The chemical problem posed by this cyclase from Lysobacter sp. is a mixed surface. The site spans helices, strands and loops, and sets aliphatic and aromatic side chains among arginines, a lysine and aspartates. A binder must accommodate both kinds of chemistry while paying for the water it displaces.

The target sequence, which may be a single domain of the protein, is: MHNEYIQVRYRVRDYARWRAVFDDDTVHQRKADVFVRHVLHDEKDPNQITLIAQIKNRAGPVSLSRRKNLDELIEKAGVLRDTVRYRWLGER

The starting binder, a nanobody, is: QVQLQESGGGLVQAGGSLRLSCAASGNIDNIDRMGWYRQAPGKEREFVAGIIFLSIRYADSVKGRFTISRDNAKNTVYLQMNSLKPEDTAVYYCAARDQVLDRDYWGQGTQVTVSS

In silico complex, binder last:
């Protein structure tokens, strides 16, 4: 099975605020064929987020990263941009 | 094919400011990184600042003085350069990466000269 995934990690100022914005964005994620399967946070630091999403191809997450309103969404969600890391993952 | 068009370079006194712009056009749907590199005479090209996916990164030598930003509606990246030093003198290159093709694109470069 050739499932593809993206792992995205970042720190947020406040988990509850971030989560509300993230949940409201689900429609846009699905339109880009990005299907979040896990929303995780560090066990000792709830503001350190890890997302694992199944994707159809890499263009989906890239299109979300280039949205017109991205800066507004990041500000609203309280994501610390210099902490964002991502990696493309495969499944055997 | 991606085209990058740079503007905003010039001559400025130390302590001054400049703003560089880089507009991307063409097949940009898979561009996940845009940013700036610079090359001084006789030196290797070095990273300055970049917007990488959702992240923003700076070289240590420019942190606090330079600010990168992006207007996604215009597919344009800006570099605001404040508190310029003679050591910032270089040709500044816009770069972009298509992460599907694993290909880098470069602008022609714009000269920034900071005088004492």
């Amino acid at each position: 099975m050739h499932n593809e995934y993206i792992q995205v990690r970042y720190r947020v100022r406040d988990y509850a605020r971030w989560r509300a914005v993230f949940d409201d964005d689900t429609v846009h994620q699905r339109k880009a064929d990005v299907f979040v399967r896990h929303v995780l946070h560090d066990e000792k630091d709830p503001n350190q987020i890890t997302l694992i999403a199944q994707i159809k191809n890499r263009a989906g997450p890239v299109s979300l990263s280039r949205r017109k309103n991205l800066d507004e969404l990041i500000e609203k969600a309280g994501v610390l941009r210099d902490t964002v890391r991502y990696r493309w993952l495969g499944e055997r | 094919q991606v085209q990058l068009q740079e503007s905003g370079g010039g001559l400025v006194q130390a302590g001054g400011s400049l703003r560089l712009s880089c507009a991307a056009s063409g097949n940009i749907d898979n561009i996940d990184r845009m940013g700036w590199y610079r090359q001084a005479p006789g030196k290797e090209r070095e990273f300055v600042a970049g917007i990488i996916f959702l992240s923003i990164r700076y070289a240590d030598s420019v942190k606090g003085r330079f600010t990168i930003s992006r207007d996604n509606a215009k597919n344009t990246v800006y570099l605001q350069m404040n508190s310029l030093k003679p050591e910032d003198t270089a040709v500044y290159y816009c770069a972009a990466r298509d992460q599907v093709l694993d290909r880098d694109y470069w602008g022609q470069g714009t000269q920034v000269t900071v005088s004492s």

Residues are numbered sequentially along each chain, without an antibody numbering scheme. All structures and binding effects here are computed, and only experiment could confirm them.

At the outset, the binder's CDR1 hydrogen-bonds to target R66 and Y86, CDR2 lies across a patch that includes target L70, V84 and Y86, and CDR3 reaches target R58, V62 and W88. Each mutant is compared with the reference, the best design so far. Edits always refer to binder residues.

## Q99L

Q99L, in CDR3, is predicted to be neutral. The glutamine rests against target R58, V62 and W88, whereas leucine keeps only V62, and the hydrogen bond from binder D32 to target Y86 disappears. Greater hydrophobicity may just offset the lost contacts. The starting design remains the reference.

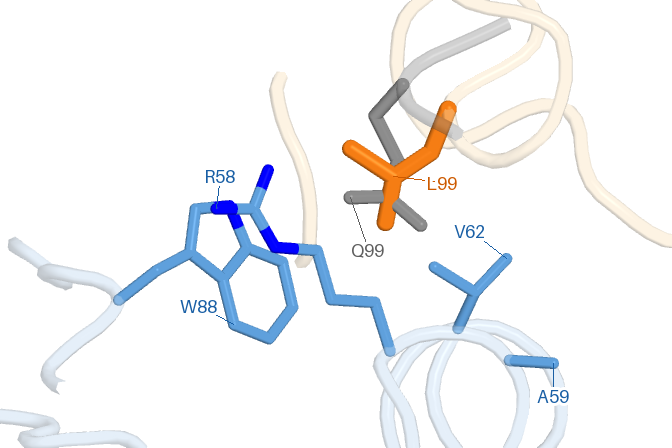
Q99L beside target R58, A59, V62 and W88, with the old side chain gray, the new one orange and target residues blue. Only one of the repeated predictions is pictured each time, with dashes for its possible hydrogen bonds; the text goes by what most predictions agree on, which may be fewer bonds.

## S55V

With S55V in CDR2, predicted affinity is essentially unchanged. Serine only grazes target R81 and V84, while valine fits against V84, R85 and Y86. However, binder L54 loses its backbone hydrogen bond to target R81, and D32 its bond to Y86. Gains and losses appear to cancel, and the edit is not kept.

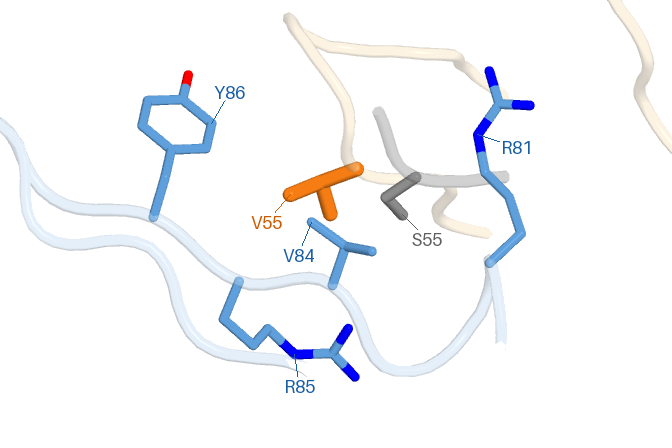
S55V with target R81, V84, R85 and Y86.

## D32F

D32F, in CDR1, is predicted to be helpful. Aspartate offers a hydrogen bond to target Y86; phenylalanine instead lies against V62, S65, Y86 and W88. A largely nonpolar, aromatic patch probably suits a ring better than a carboxylate, which is costly to strip of water. CDR2 also adjusts: binder L54 gains target Y10 and I74, while F53 gives up I6, P61 and Y86. This mutant becomes the reference.

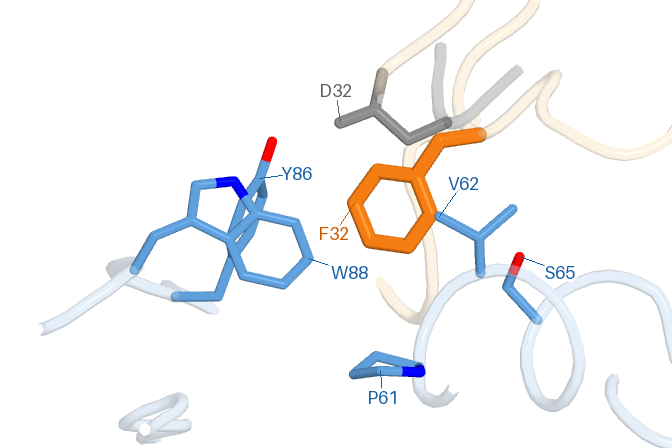
D32F among target P61, V62, S65, Y86 and W88.

## S55A

Computed binding goes up sharply with S55A. In the reference, serine now touches target V84, and alanine does the same, so the differences lie nearby. Binder I52 gains a backbone hydrogen bond to target Y86, and F53 settles against target L64 and L70, although a few other contacts lapse. Removing the hydroxyl plausibly lets CDR2 sit closer to the strand, in a way the bulkier valine does not. A55 joins F32 in the reference.

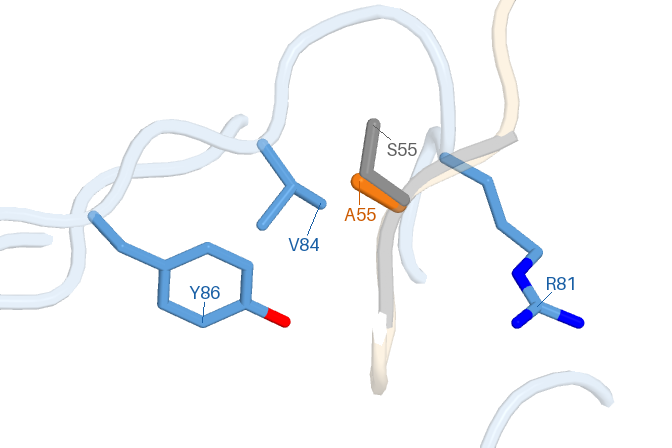
S55A near target R81, V84 and Y86.

## R57E

The CDR2 charge reversal R57E ranks worse. The arginine sits close to target R85, an apparent repulsion, but it also lies against that residue and hydrogen-bonds to the backbone of V84. Glutamate makes no lasting contact with the target. The arginine's reach and hydrogen bond seem to be worth more than relief from a like charge, and R57 stays.

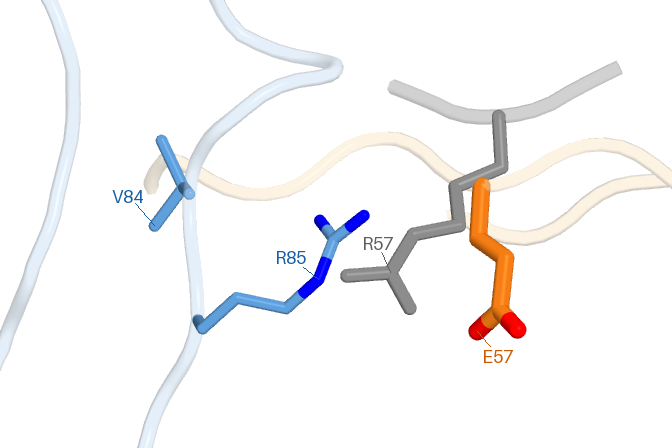
R57E alongside target V84 and R85.

## A55L

A55L is predicted to be strongly deleterious. Leucine touches target V84 just as alanine does, but binder I52 and L54 both lose their backbone hydrogen bonds to target Y86. The larger side chain probably props the loop away from the strand. Alanine is retained.

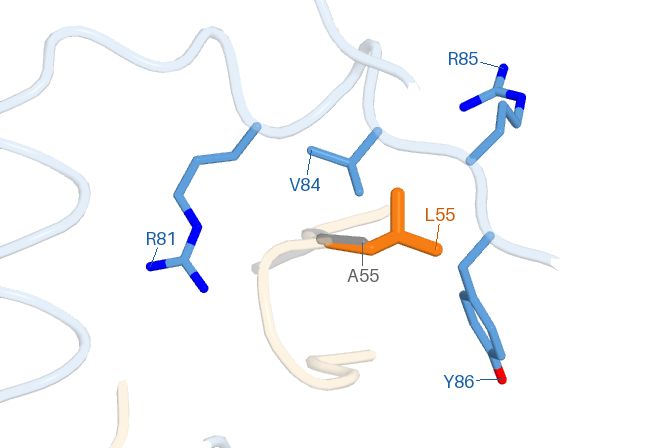
A55L with target R81, V84, R85 and Y86.

## F32R

Predicted affinity is far lower with F32R. Phenylalanine covers target V62, S65 and W88 in the reference, whereas the arginine mutant yields no reliable model of the complex, so its contacts cannot be read. A charge is likely unwelcome on this nonpolar patch, as the earlier aspartate also suggests. The reference is unchanged.

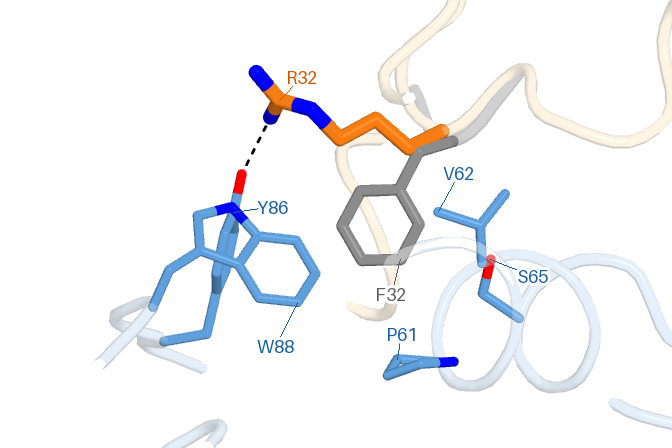
F32R and target P61, V62, S65, Y86 and W88.

## L54E

L54E, in CDR2, is predicted to be very harmful. Leucine nestles among target Y10, I74, V84 and Y86, and its backbone hydrogen-bonds to R81 and Y86. Glutamate keeps I74, V84 and the bond to R81, but loses both tyrosines. Placing a carboxylate in this hydrophobic pocket presumably costs hydration with little in return, and leucine stays.

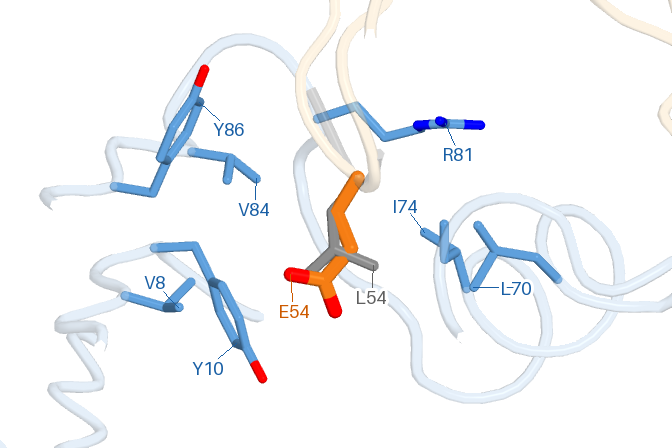
L54E amid target V8, Y10, L70, I74, R81, V84 and Y86.

## L54G

Computed binding also goes down steeply with L54G. Glycine merely brushes target I74, R81 and V84, and the backbone hydrogen bonds made by binder residues 52 to 54 are lost. Read with the glutamate result, this suggests that the pocket needs to be filled with nonpolar bulk, which may also steady the loop. The edit is discarded.

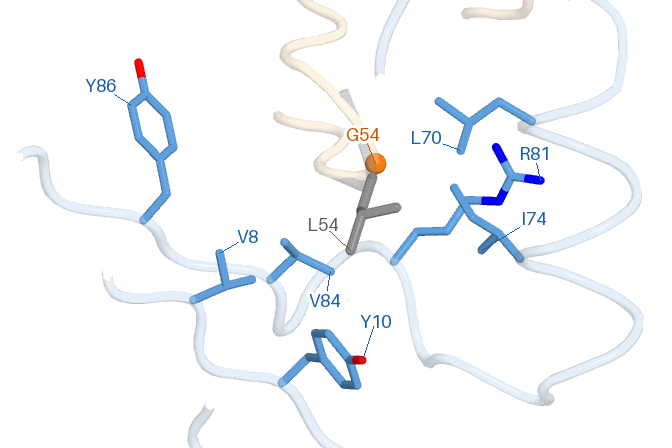
L54G amid target V8, Y10, L70, I74, R81, V84 and Y86.

## F53I and D102R

Combining F53I in CDR2 with D102R in CDR3 gives a mutant that ranks far worse. Isoleucine keeps target S65 and Y86 but lacks phenylalanine's contacts with L64 and L70 and its backbone bond to R81. Meanwhile, the salt bridge from binder D102 to target R58 gives way to two neighboring positive charges. Either change could be costly, and their shares cannot be separated. Neither is kept.

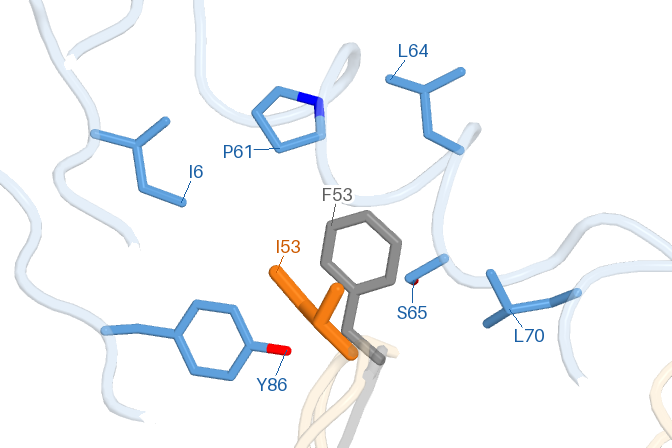
F53I with target I6, P61, L64, S65, L70 and Y86.

## I28M

I28M, in CDR1, is predicted to be harmful. Isoleucine leans on target R66 and hydrogen-bonds to it through the backbone; methionine keeps the touch but loses the bond. The backbone bonds from binder I52 and L54 to target Y86 vanish too. A β-branched side chain may hold CDR1 in shape better than a flexible one, and I28 remains.

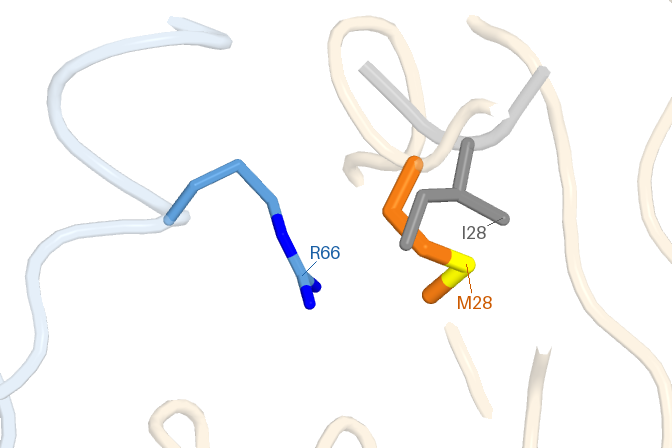
I28M next to target R66.

## I28Q and N30L

Predicted affinity is lower for the CDR1 pair I28Q and N30L. Glutamine has only a faint contact with target R66 and lacks the backbone bond, while position 30 hardly reaches target V62 as either asparagine or leucine. The weakened hold on R66 echoes the methionine mutant, but N30L could contribute as well. The reference stands.

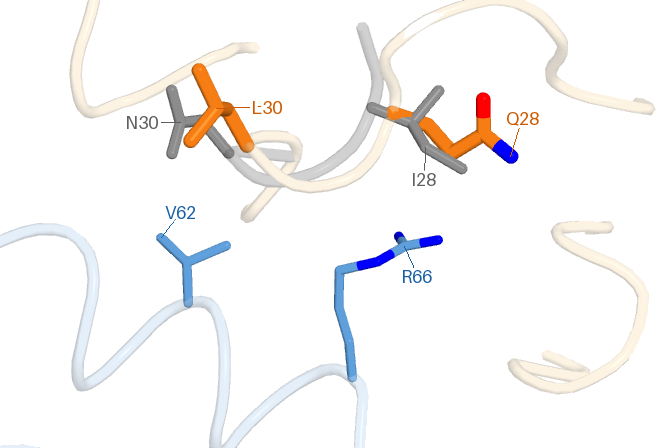
I28Q and N30L with target V62 and R66.

## A55Y

A55Y ranks far worse. In place of alanine's compact contact with target V84, there is no dependable bound arrangement to inspect. Crowding is the likely cause, given the series at this position: alanine fares best, valine is on a par with serine in an earlier background, and leucine and tyrosine fall well below alanine. A55 stays.

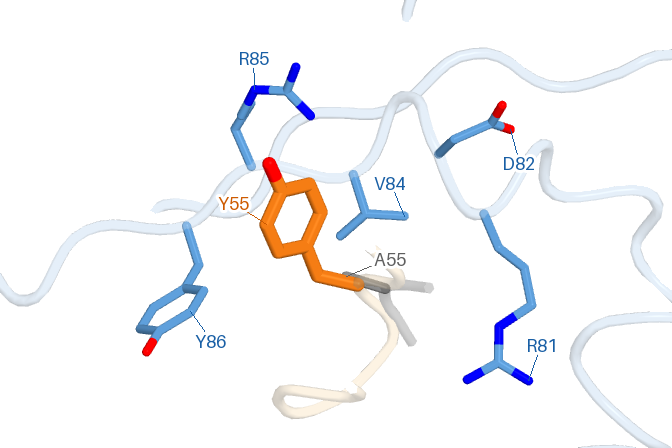
A55Y and target R81, D82, V84, R85 and Y86.

## I56Y

With I56Y in CDR2, computed binding goes down a long way. Tyrosine preserves isoleucine's contact and backbone pairing with target R81, and adds hydrogen bonds to D71 and R81. Yet binder F53 loses target L64, L70 and its own backbone bond to R81. The new polar bonds apparently do not repay the disturbance of a hydrophobic neighbor, and the edit is dropped.

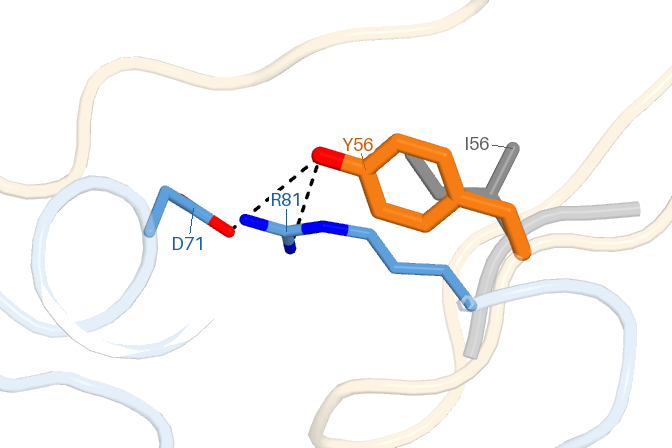
I56Y with target D71 and R81.

## F32N

F32N is predicted to be highly deleterious. Asparagine touches target V62 and hydrogen-bonds to S65, but gives up the ring's contact with W88, and binder I52 loses its backbone bond to Y86. Since even a neutral polar group fares poorly, the patch seems to favor broad nonpolar coverage as well as absence of charge. F32 is retained.

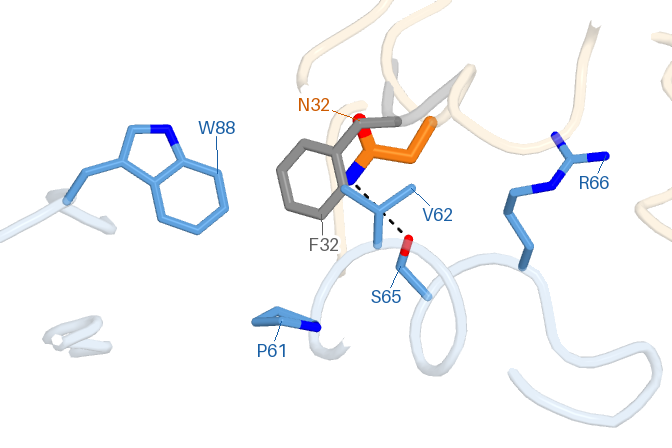
F32N among target P61, V62, S65, R66 and W88.

## R33G and I52A

Together, R33G in CDR1 and I52A in CDR2 are predicted to be beneficial. Position 33 has no persistent target contact before or after, and position 52 keeps its backbone bond to target Y86. Their neighbors gain: binder F32 and A55 both come against Y86, and A55 adds a backbone hydrogen bond to it. Trimming bulk may let the loops close around the tyrosine, though neither edit can be credited alone. The double mutant becomes the reference.

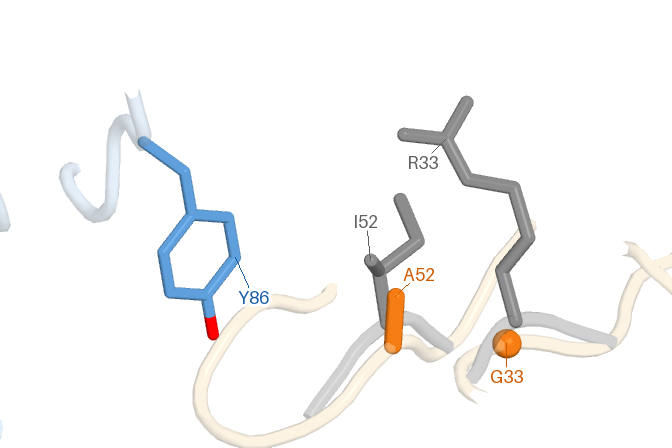
I52A and R33G with target Y86.

## D29F

For D29F, in CDR1, predicted affinity is much lower. Aspartate only skims target V62 and R66, and phenylalanine finds no more than a glancing contact with V62. Binder I28 loses both its contact and its backbone bond with R66, and F53 loses Y86. The effect is probably indirect, through the shape of CDR1, and the edit is not adopted.

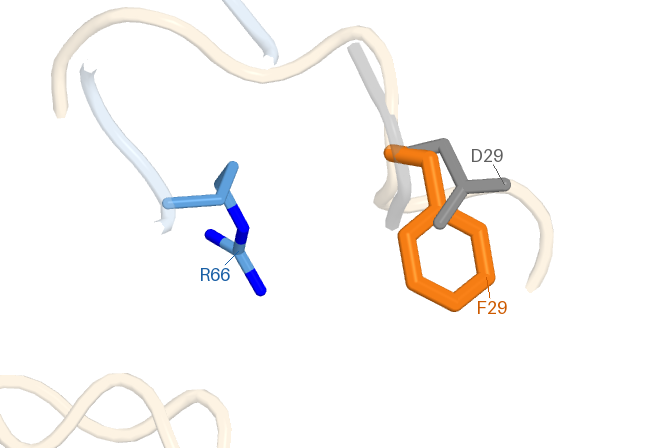
D29F near target R66.

## What the target asks of a binder

The best design carries D32F, R33G, I52A and S55A. Its predicted affinity is far higher than that of the start, and its interface is modelled with confidence.

Its sequence is: QVQLQESGGGLVQAGGSLRLSCAASGNIDNIFGMGWYRQAPGKEREFVAGIAFLAIRYADSVKGRFTISRDNAKNTVYLQMNSLKPEDTAVYYCAARDQVLDRDYWGQGTQVTVSS

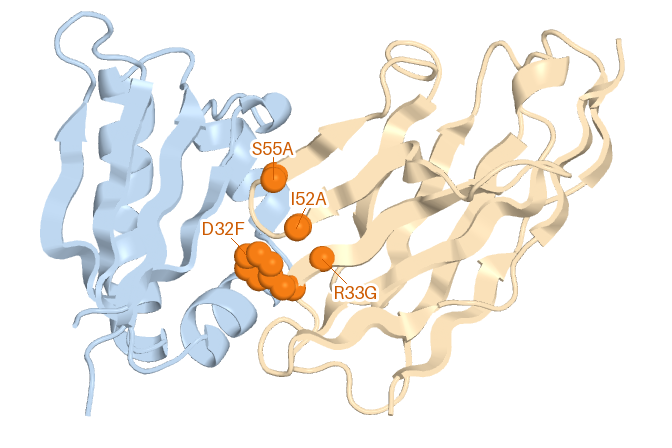
The final complex, with the target pale blue, the binder pale orange and side chains that differ from the start as orange spheres.

The predictions favor a hydrophobic center framed by backbone hydrogen bonds. Binder position 32 is best served by an aromatic ring over target V62 and W88, and position 54 by leucine among target Y10, I74 and V84. F53 covers target L64 and L70, although it is never edited alone. Alanine at 55, along with the jointly introduced G33 and A52, appears to leave room for the CDR2 backbone to bond with target Y86 and R81.

At the margins, the models favor keeping binder I28 and D29 beside target R66, I56 against R81, and R57 despite the nearby R85. Binder D102 supplies a salt bridge to target R58, and position 99 tolerates glutamine or leucine in the starting background. The changes to avoid are polar or charged groups at 32, a charge or an empty pocket at 54, large side chains at 55, and aromatic additions at 29 or 56 that unsettle their neighbors.